Designing a minibinder for D-aminoacyl-tRNA deacylase

Target, D-aminoacyl-tRNA deacylase from Pediococcus pentosaceus: MRVVIQRVSKASVTIEENVVGKVGPGFMLLVAFNDEDTDADLDFAVRKIVNMRIFEDEQAKMNLSINDVKGAILSVSQFTLFASTKKGNRPSFTKSGNPELASKLYDQFNAKLRATGIEVQTGQFGADMQVELVNDGPVTIVLDTQNKE

Starting binder, 72 residues: DADEWRLFFPMEGRKDSELSREEVLARAEEFADEVKRIFGSHGNVEVTVDIDVFFEDGRWRARIRYRFRRRQ

Predicted structure:
């Protein structure tokens, strides 16, 4: 499971010219799954996203979590995670995902985020989407639940 | 003890308001490049990105627009 996390002052997702999700200060998440992702991967990602201290306090120090600033999440997923390896010199592109499984994991992931009390807005899995955001910072984090060497 | 996540692109020791236009643009481009690397053209989806850097509330900010389009 891989999550690209952007601290934002605002973010929205548009499908066919209609805004279907919108948040103020908080995170925009781009979420990707593979066939090996489990509930443990979801729990790890949720715990890290909710608890990381990357919002500035009144002294401009990153001491605050998303909950401390009452932030919201725009969660976007359309894709399986592409595991690209250049080690071993593989010529074919890597494909790792069942769209139906990825859609279910995405729904479970968002439900776990909401269960922590955070407002979660979403796009539509598999739709053509336009995501617009304004960076806050900018601060970007890439979370990989399976990045082991 | 394997760290299963990585912190990319934090600016330790600098306040957000201290960043130049060029630094904000570079960070937005790094974020966009990571998005393309993760979700890029190897699958059934195309990712395009537009970045606009502007000055607001005493600091430089980036507006980023991603388009995710399924290949038909």
């Amino acid at each position: 499971m891989r999550v690209v996390i952007q601290r934002v002052s605002k973010a929205s997702v548009t499908i066919e010219e209609n805004v279907v999700g919108k948040v103020g200060p908080g995170f925009m998440l781009l979420v990707a799954f593979n066939d090996e992702d489990t509930d443990a991967d979801l729990d790890f990602a949720v715990r890290k996203i909710v608890n990381m201290r990357i919002f500035e306090d009144e002294q401009a120090k990153m001491n605050l979590s998303i909950n401390d600033v009452k932030g919201a999440i725009l969660s976007v997923s359309q894709f399986t995670l592409f595991a690209s390896t250049k080690k071993g010199n593989r010529p074919s592109f890597t494909k790792s995902g069942n769209p139906e499984l990825a859609s279910k994991l995405y729904d479970q992931f968002n439900a776990k985020l909401r269960a922590t009390g955070i407002e979660v807005q979403t796009g539509q899995f598999g739709a053509d989407m336009q995501v617009e955001l304004v960076n806050d910072g900018p601060v970007t984090i890439v979370l990989d639940t399976q990045n082991k060497e | 003890d394997a760290d299963e996540w990585r912190l990319f692109f934090p600016m330790e020791g600098r306040k957000d308001s201290e960043l130049s236009r060029e630094e904000v643009l570079a960070r937005a481009e790094e974020f966009a490049d990571e998005v393309k690397r993760i979700f890029g053209s190897h699958g059934n989806v195309e990712v395009t990105v537009d970045i606009d850097v502007f000055f607001e509330d005493g600091r430089w900010r980036a507006r980023i627009r991603y388009r995710f389009r399924r290949r038909q």

The binder's first strand pairs with the target strand around Val142, and its third strand runs along target residues Met129 to Asn135. Its helix lies over a largely nonpolar patch that includes the target's Val4 and Leu30. All structures here are models, and the binding effects estimated from them have not been tested by experiment.

Each step makes substitutions in the parent sequence, meaning the best binder so far.

Step 1. What does Lys15Phe/His42Tyr/Arg70Tyr do?

Result: Computed binding goes down. Binder Phe15 meets target Met62, Tyr42 hydrogen bonds to target Arg90, and Tyr70 rests on target Phe79. Binder Asp16 loses its salt bridge to target Arg7, but no single cause can be assigned.

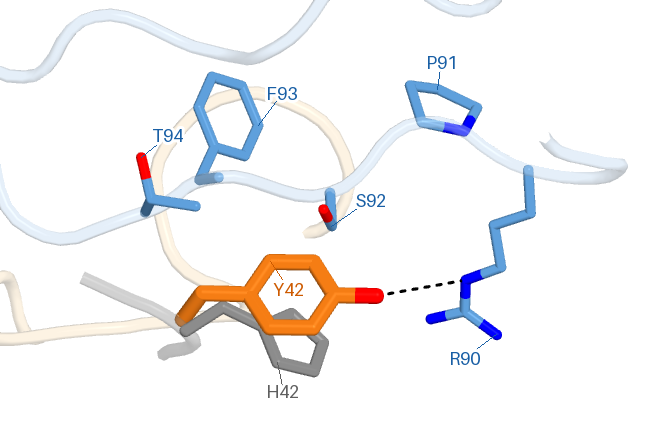
His42Tyr near target Arg90 and Phe93, with the old side chain gray, the new one orange and target residues blue. The close-ups each come from a single predicted structure, whose polar contacts are dashed; a bond that most other predictions lack is treated as absent in the text.

Step 2. How does Trp5Glu/Phe8Arg/Glu34Leu fare?

Result: Computed binding is about the same. Binder position 5 trades contact with target Leu143 for a salt bridge to Lys48. Position 8 leaves target Val142, while position 34 stays against it. Gains and losses may cancel.

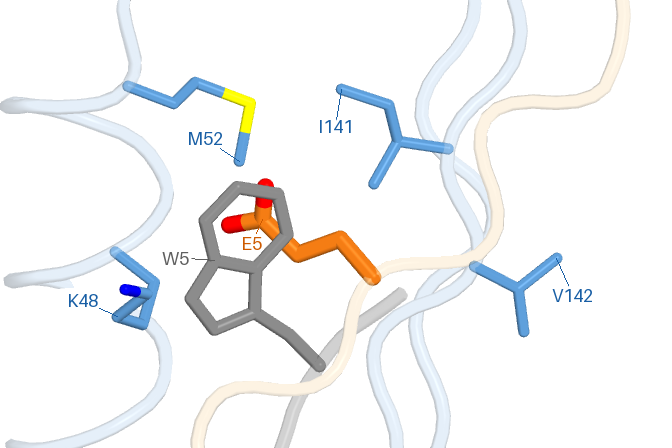
Trp5Glu near target Lys48 and Ile141, with the old binder overlaid on the new pose.

Step 3. What follows from Trp5Glu/Leu7Phe/His42Asp?

Result: Predicted stability hardly moves. Binder Glu5 again pairs with target Lys48, Phe7 takes over leucine's contact with target Ile141, and Asp42 hydrogen bonds to target Thr80.

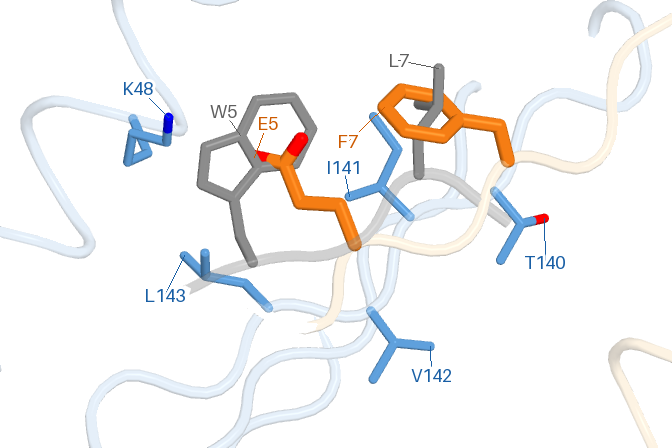
Trp5Glu/Leu7Phe near target Lys48 and Ile141, with the old binder overlaid on the new pose.

Step 4. What is the effect of Phe8Asn/Arg65Met?

Result: Computed binding stays roughly level. Binder position 8 loses contact with target Val142. Met65 gives up arginine's salt bridge to target Glu132 but lies against it and Gln130, so that charge pair seems dispensable.

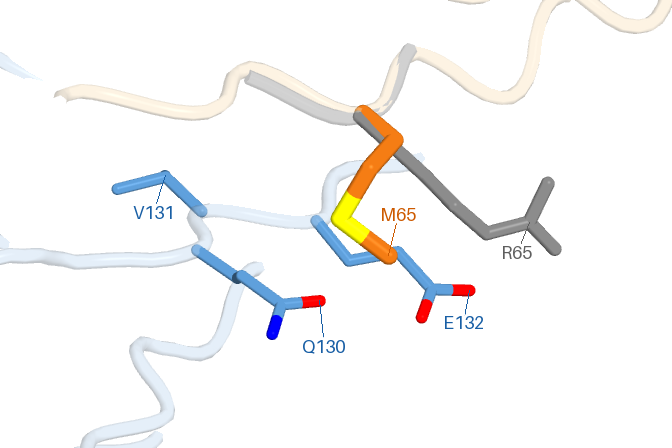
Arg65Met beside target Gln130 and Glu132.

Step 5. How does Asp3Ser/Asp16Ala/Asn44Leu compare?

Result: Computed binding goes up slightly, and this becomes the parent sequence. Binder Asp16 has a salt bridge to target Arg7 but also sits near the target's acidic Glu56 and Asp136, so alanine may relieve repulsion. Binder Ser3 and Leu44 only graze the target. The contributions cannot be separated.

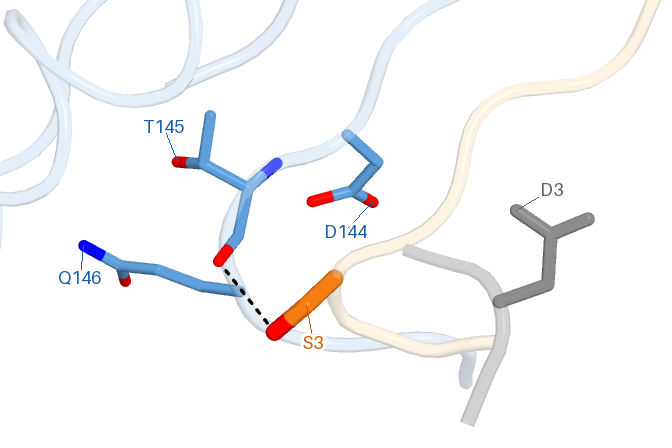
Asp3Ser near target Asp144 and Thr145, with the old binder overlaid on the new pose.

Step 6. What does Leu7Phe/Ser41Ala/His42Gly do?

Result: There is little change in computed binding. Binder position 7 stays on target Ile141. Gly42 lacks histidine's contacts with target Thr80 and Phe93 and, like Ala41, merely brushes target Leu81.

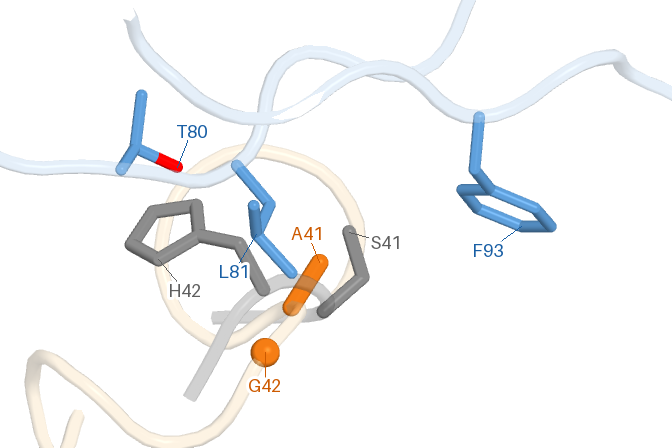
Ser41Ala/His42Gly near target Thr80, Leu81 and Phe93.

Step 7. What happens with Pro10Phe/Arg37Ala/Arg69Tyr?

Result: The set is predicted to destabilize the complex. Binder Ala37 removes a positive charge near target Arg2, and position 69 stays against target Asp128. Phe10 loses proline's contact with target Pro138, one possible cost.

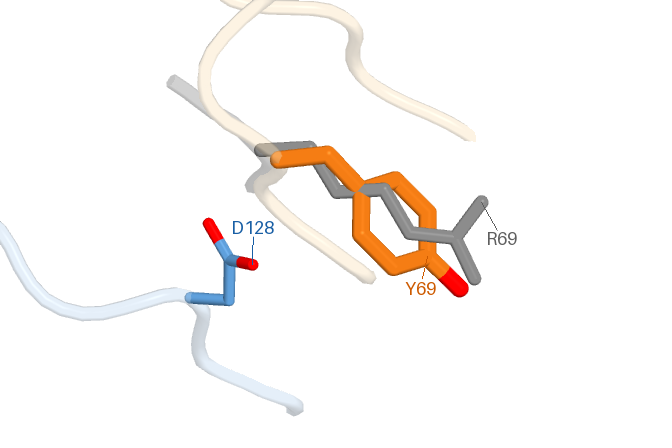
Arg69Tyr beside target Asp128.

Step 8. How does Ala62Ile/Gln72Asn fare?

Result: The pair is predicted to stabilize the complex and is carried forward. Binder Ile62 keeps the backbone hydrogen bond to target Asn135 and also reaches Pro138. Its branched, nonpolar side chain suits both a strand and a neighboring proline ring. Binder position 72 has no lasting target contact before or after.

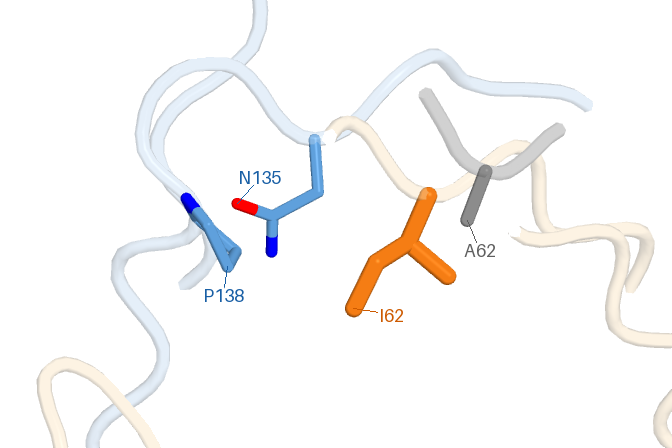
Ala62Ile beside target Asn135 and Pro138.

Step 9. What is the effect of Phe68Ile?

Result: Computed binding goes down. The backbone bond to target Met129 survives, but the side chain now meets target Gln78 instead of Leu30. Isoleucine is probably too short to reach the nonpolar patch.

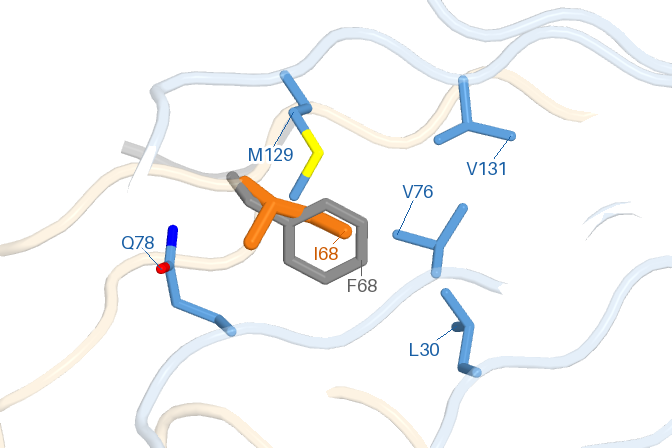
Phe68Ile among target Leu30, Gln78 and Met129.

Step 10. What follows from His42Pro?

Result: Predicted stability is essentially unchanged. This binder loop residue moves from target Ala83 to Phe93, apparently an even exchange.

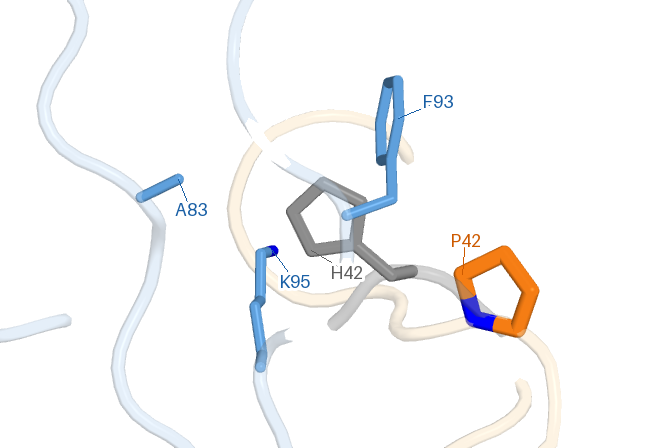
His42Pro near target Ala83 and Phe93.

Step 11. What does Phe9Pro do?

Result: It is predicted to destabilize the complex. Binder Phe9 lies along target Pro138, Val139 and Thr140, with a backbone hydrogen bond to Thr140. Proline keeps only the Pro138 contact. Having neither a backbone NH nor a broad ring, it likely harms both strand pairing and packing.

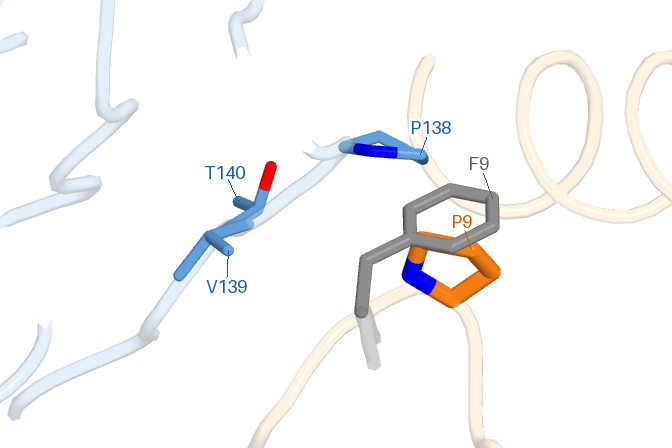
Phe9Pro beside target Pro138, Val139 and Thr140.

Step 12. How does Arg6Tyr/Pro10Val/Arg63Tyr compare?

Result: Computed binding goes down. Binder Tyr6 and Tyr63 hydrogen bond to target Lys48 and Glu132 respectively, and Val10 meets target Met62. However, position 6 loses its backbone bond to target Val142, and binder Trp5 leaves target Lys48 and Met52. Rearranging the first strand may outweigh the gains.

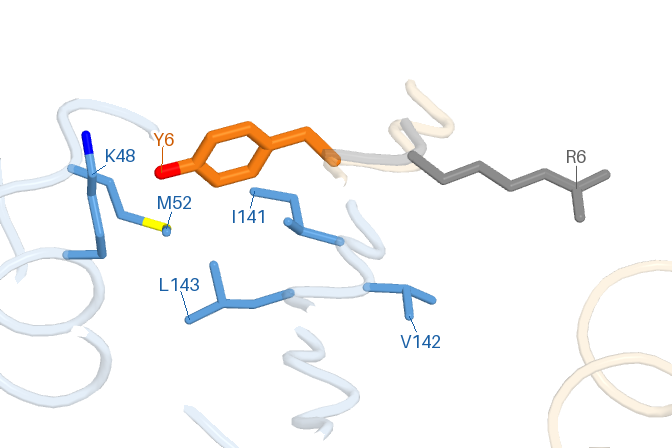
Arg6Tyr near target Lys48, Ile141 and Leu143.

Step 13. What happens with Leu7Phe alone?

Result: Computed binding goes up slightly, and Phe7 joins the parent sequence. Both side chains rest on target Ile141, which the ring may cover better. Accompanying substitutions or the different parents could have masked so small a gain in steps 3 and 6.

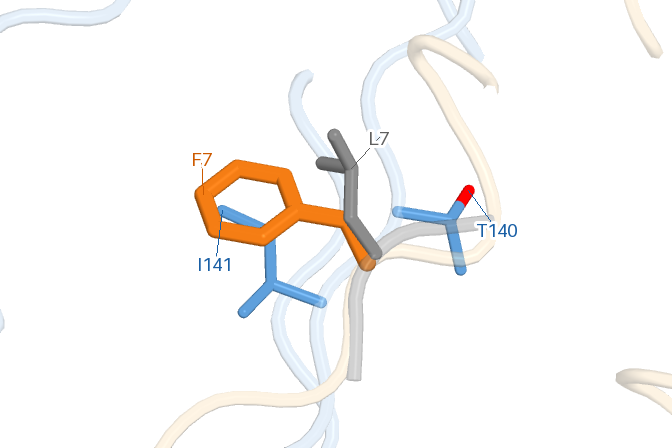
Leu7Phe beside target Thr140 and Ile141.

Step 14. What is the effect of Trp5Arg/Ile62Ala?

Result: The pair is predicted to destabilize the complex. The binder shifts, and Arg5 lacks tryptophan's packing against target Lys48, Met52, Ile141 and Leu143. Binder Ala62 no longer reaches target Pro138. Either loss could contribute.

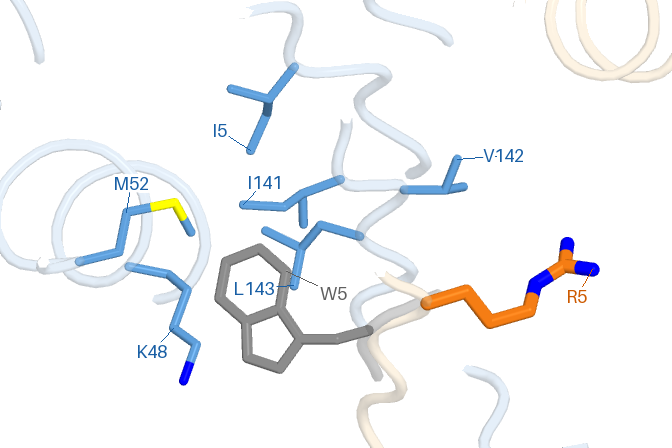
Trp5Arg among target Lys48, Met52, Ile141 and Leu143.

Step 15. How does Trp5Arg/Ser41Ala/Tyr66Ile fare?

Result: Computed binding goes down. Binder position 5 again loses its packing, and position 41 loses a faint contact with target Leu81. Ile66 keeps the backbone bond to target Val131, but not tyrosine's hydrogen bond to target Gln6 or its packing against Met28, Leu30, Val131 and Leu133.

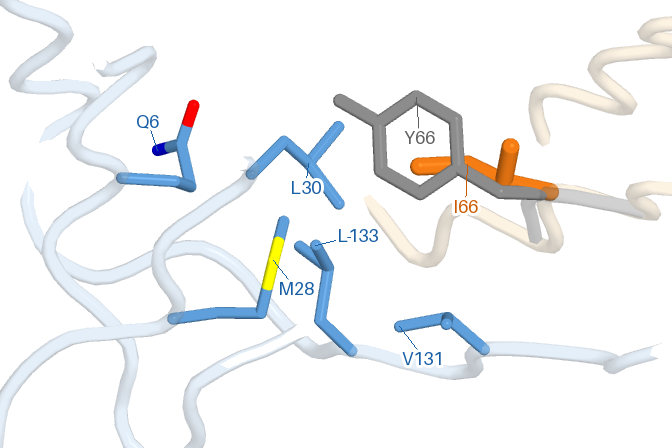
Tyr66Ile among target Gln6, Met28 and Leu133.

Step 16. What does Trp5Arg/Tyr66Ile do?

Result: Computed binding is about level with the parent sequence. Binder positions 5 and 66 lose the same contacts as in step 15, while the binder shifts and its Ala2 meets target Phe44. The contacts do not readily explain the different outcomes, as binder Ser41 hardly reaches the target.

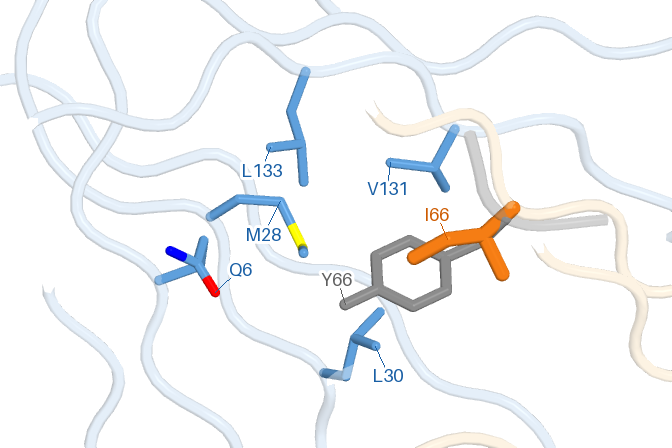
Tyr66Ile among target Leu30, Val131 and Leu133.

Step 17. What follows from Ile62Ala alone?

Result: It is predicted to destabilize the complex. The backbone bond to target Asn135 remains, but the contact with target Pro138 disappears. This supports binder Ile62 as the source of the gain in step 8.

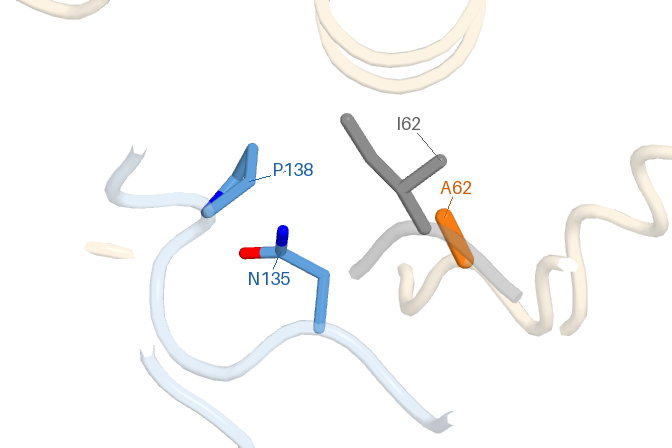
Ile62Ala beside target Asn135 and Pro138.

Step 18. What happens with Trp5Glu alone?

Result: Computed binding goes down. Tryptophan's packing against target Lys48, Met52, Ile141 and Leu143 gives way to a backbone bond with Val142. In steps 2 and 3, binder Glu5 forms a salt bridge to target Lys48 and touches Ile141. It does neither here, which may explain the difference.

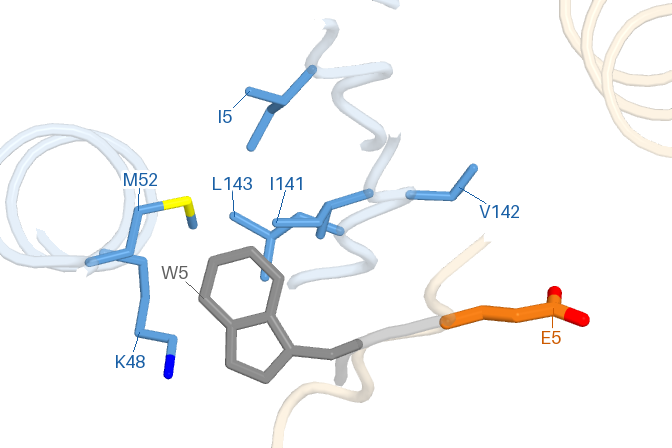
Trp5Glu among target Lys48, Met52, Ile141 and Leu143.

The best design comes from step 13 and carries Asp3Ser/Leu7Phe/Asp16Ala/Asn44Leu/Ala62Ile/Gln72Asn. Its computed binding is far above that of the starting binder, and its interface is predicted with confidence.

Final binder: DASEWRFFFPMEGRKASELSREEVLARAEEFADEVKRIFGSHGLVEVTVDIDVFFEDGRWRIRIRYRFRRRN

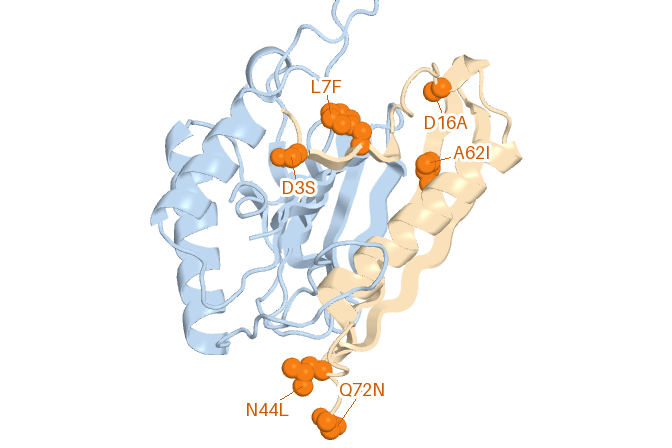
The final complex, with the target pale blue, the binder pale orange and side chains that differ from the start as orange spheres.

The predictions favor a binder that pairs its backbone with both target strands and covers the nearby nonpolar surface. Single substitutions give the clearest preferences: branched, nonpolar Ile62 against target Pro138, aromatic Phe68 against target Leu30, Phe9 along target Pro138 to Thr140 and, slightly, Phe7 on target Ile141. Binder Trp5 and Tyr66 pack widely and seem worth keeping, although one variant replaces both with little predicted cost. The binder helix adds Phe31, Val35 and Phe39, which no step tests.

Binder loop position 42 appears tolerant, and removing the acid at position 16 may help beside target Glu56 and Asp136. The predictions argue against proline at binder position 9, smaller side chains at 62 and 68, and a charge at 5 that finds no partner. New side-chain contacts also seem a poor bargain when they disturb the pairing of the first strand.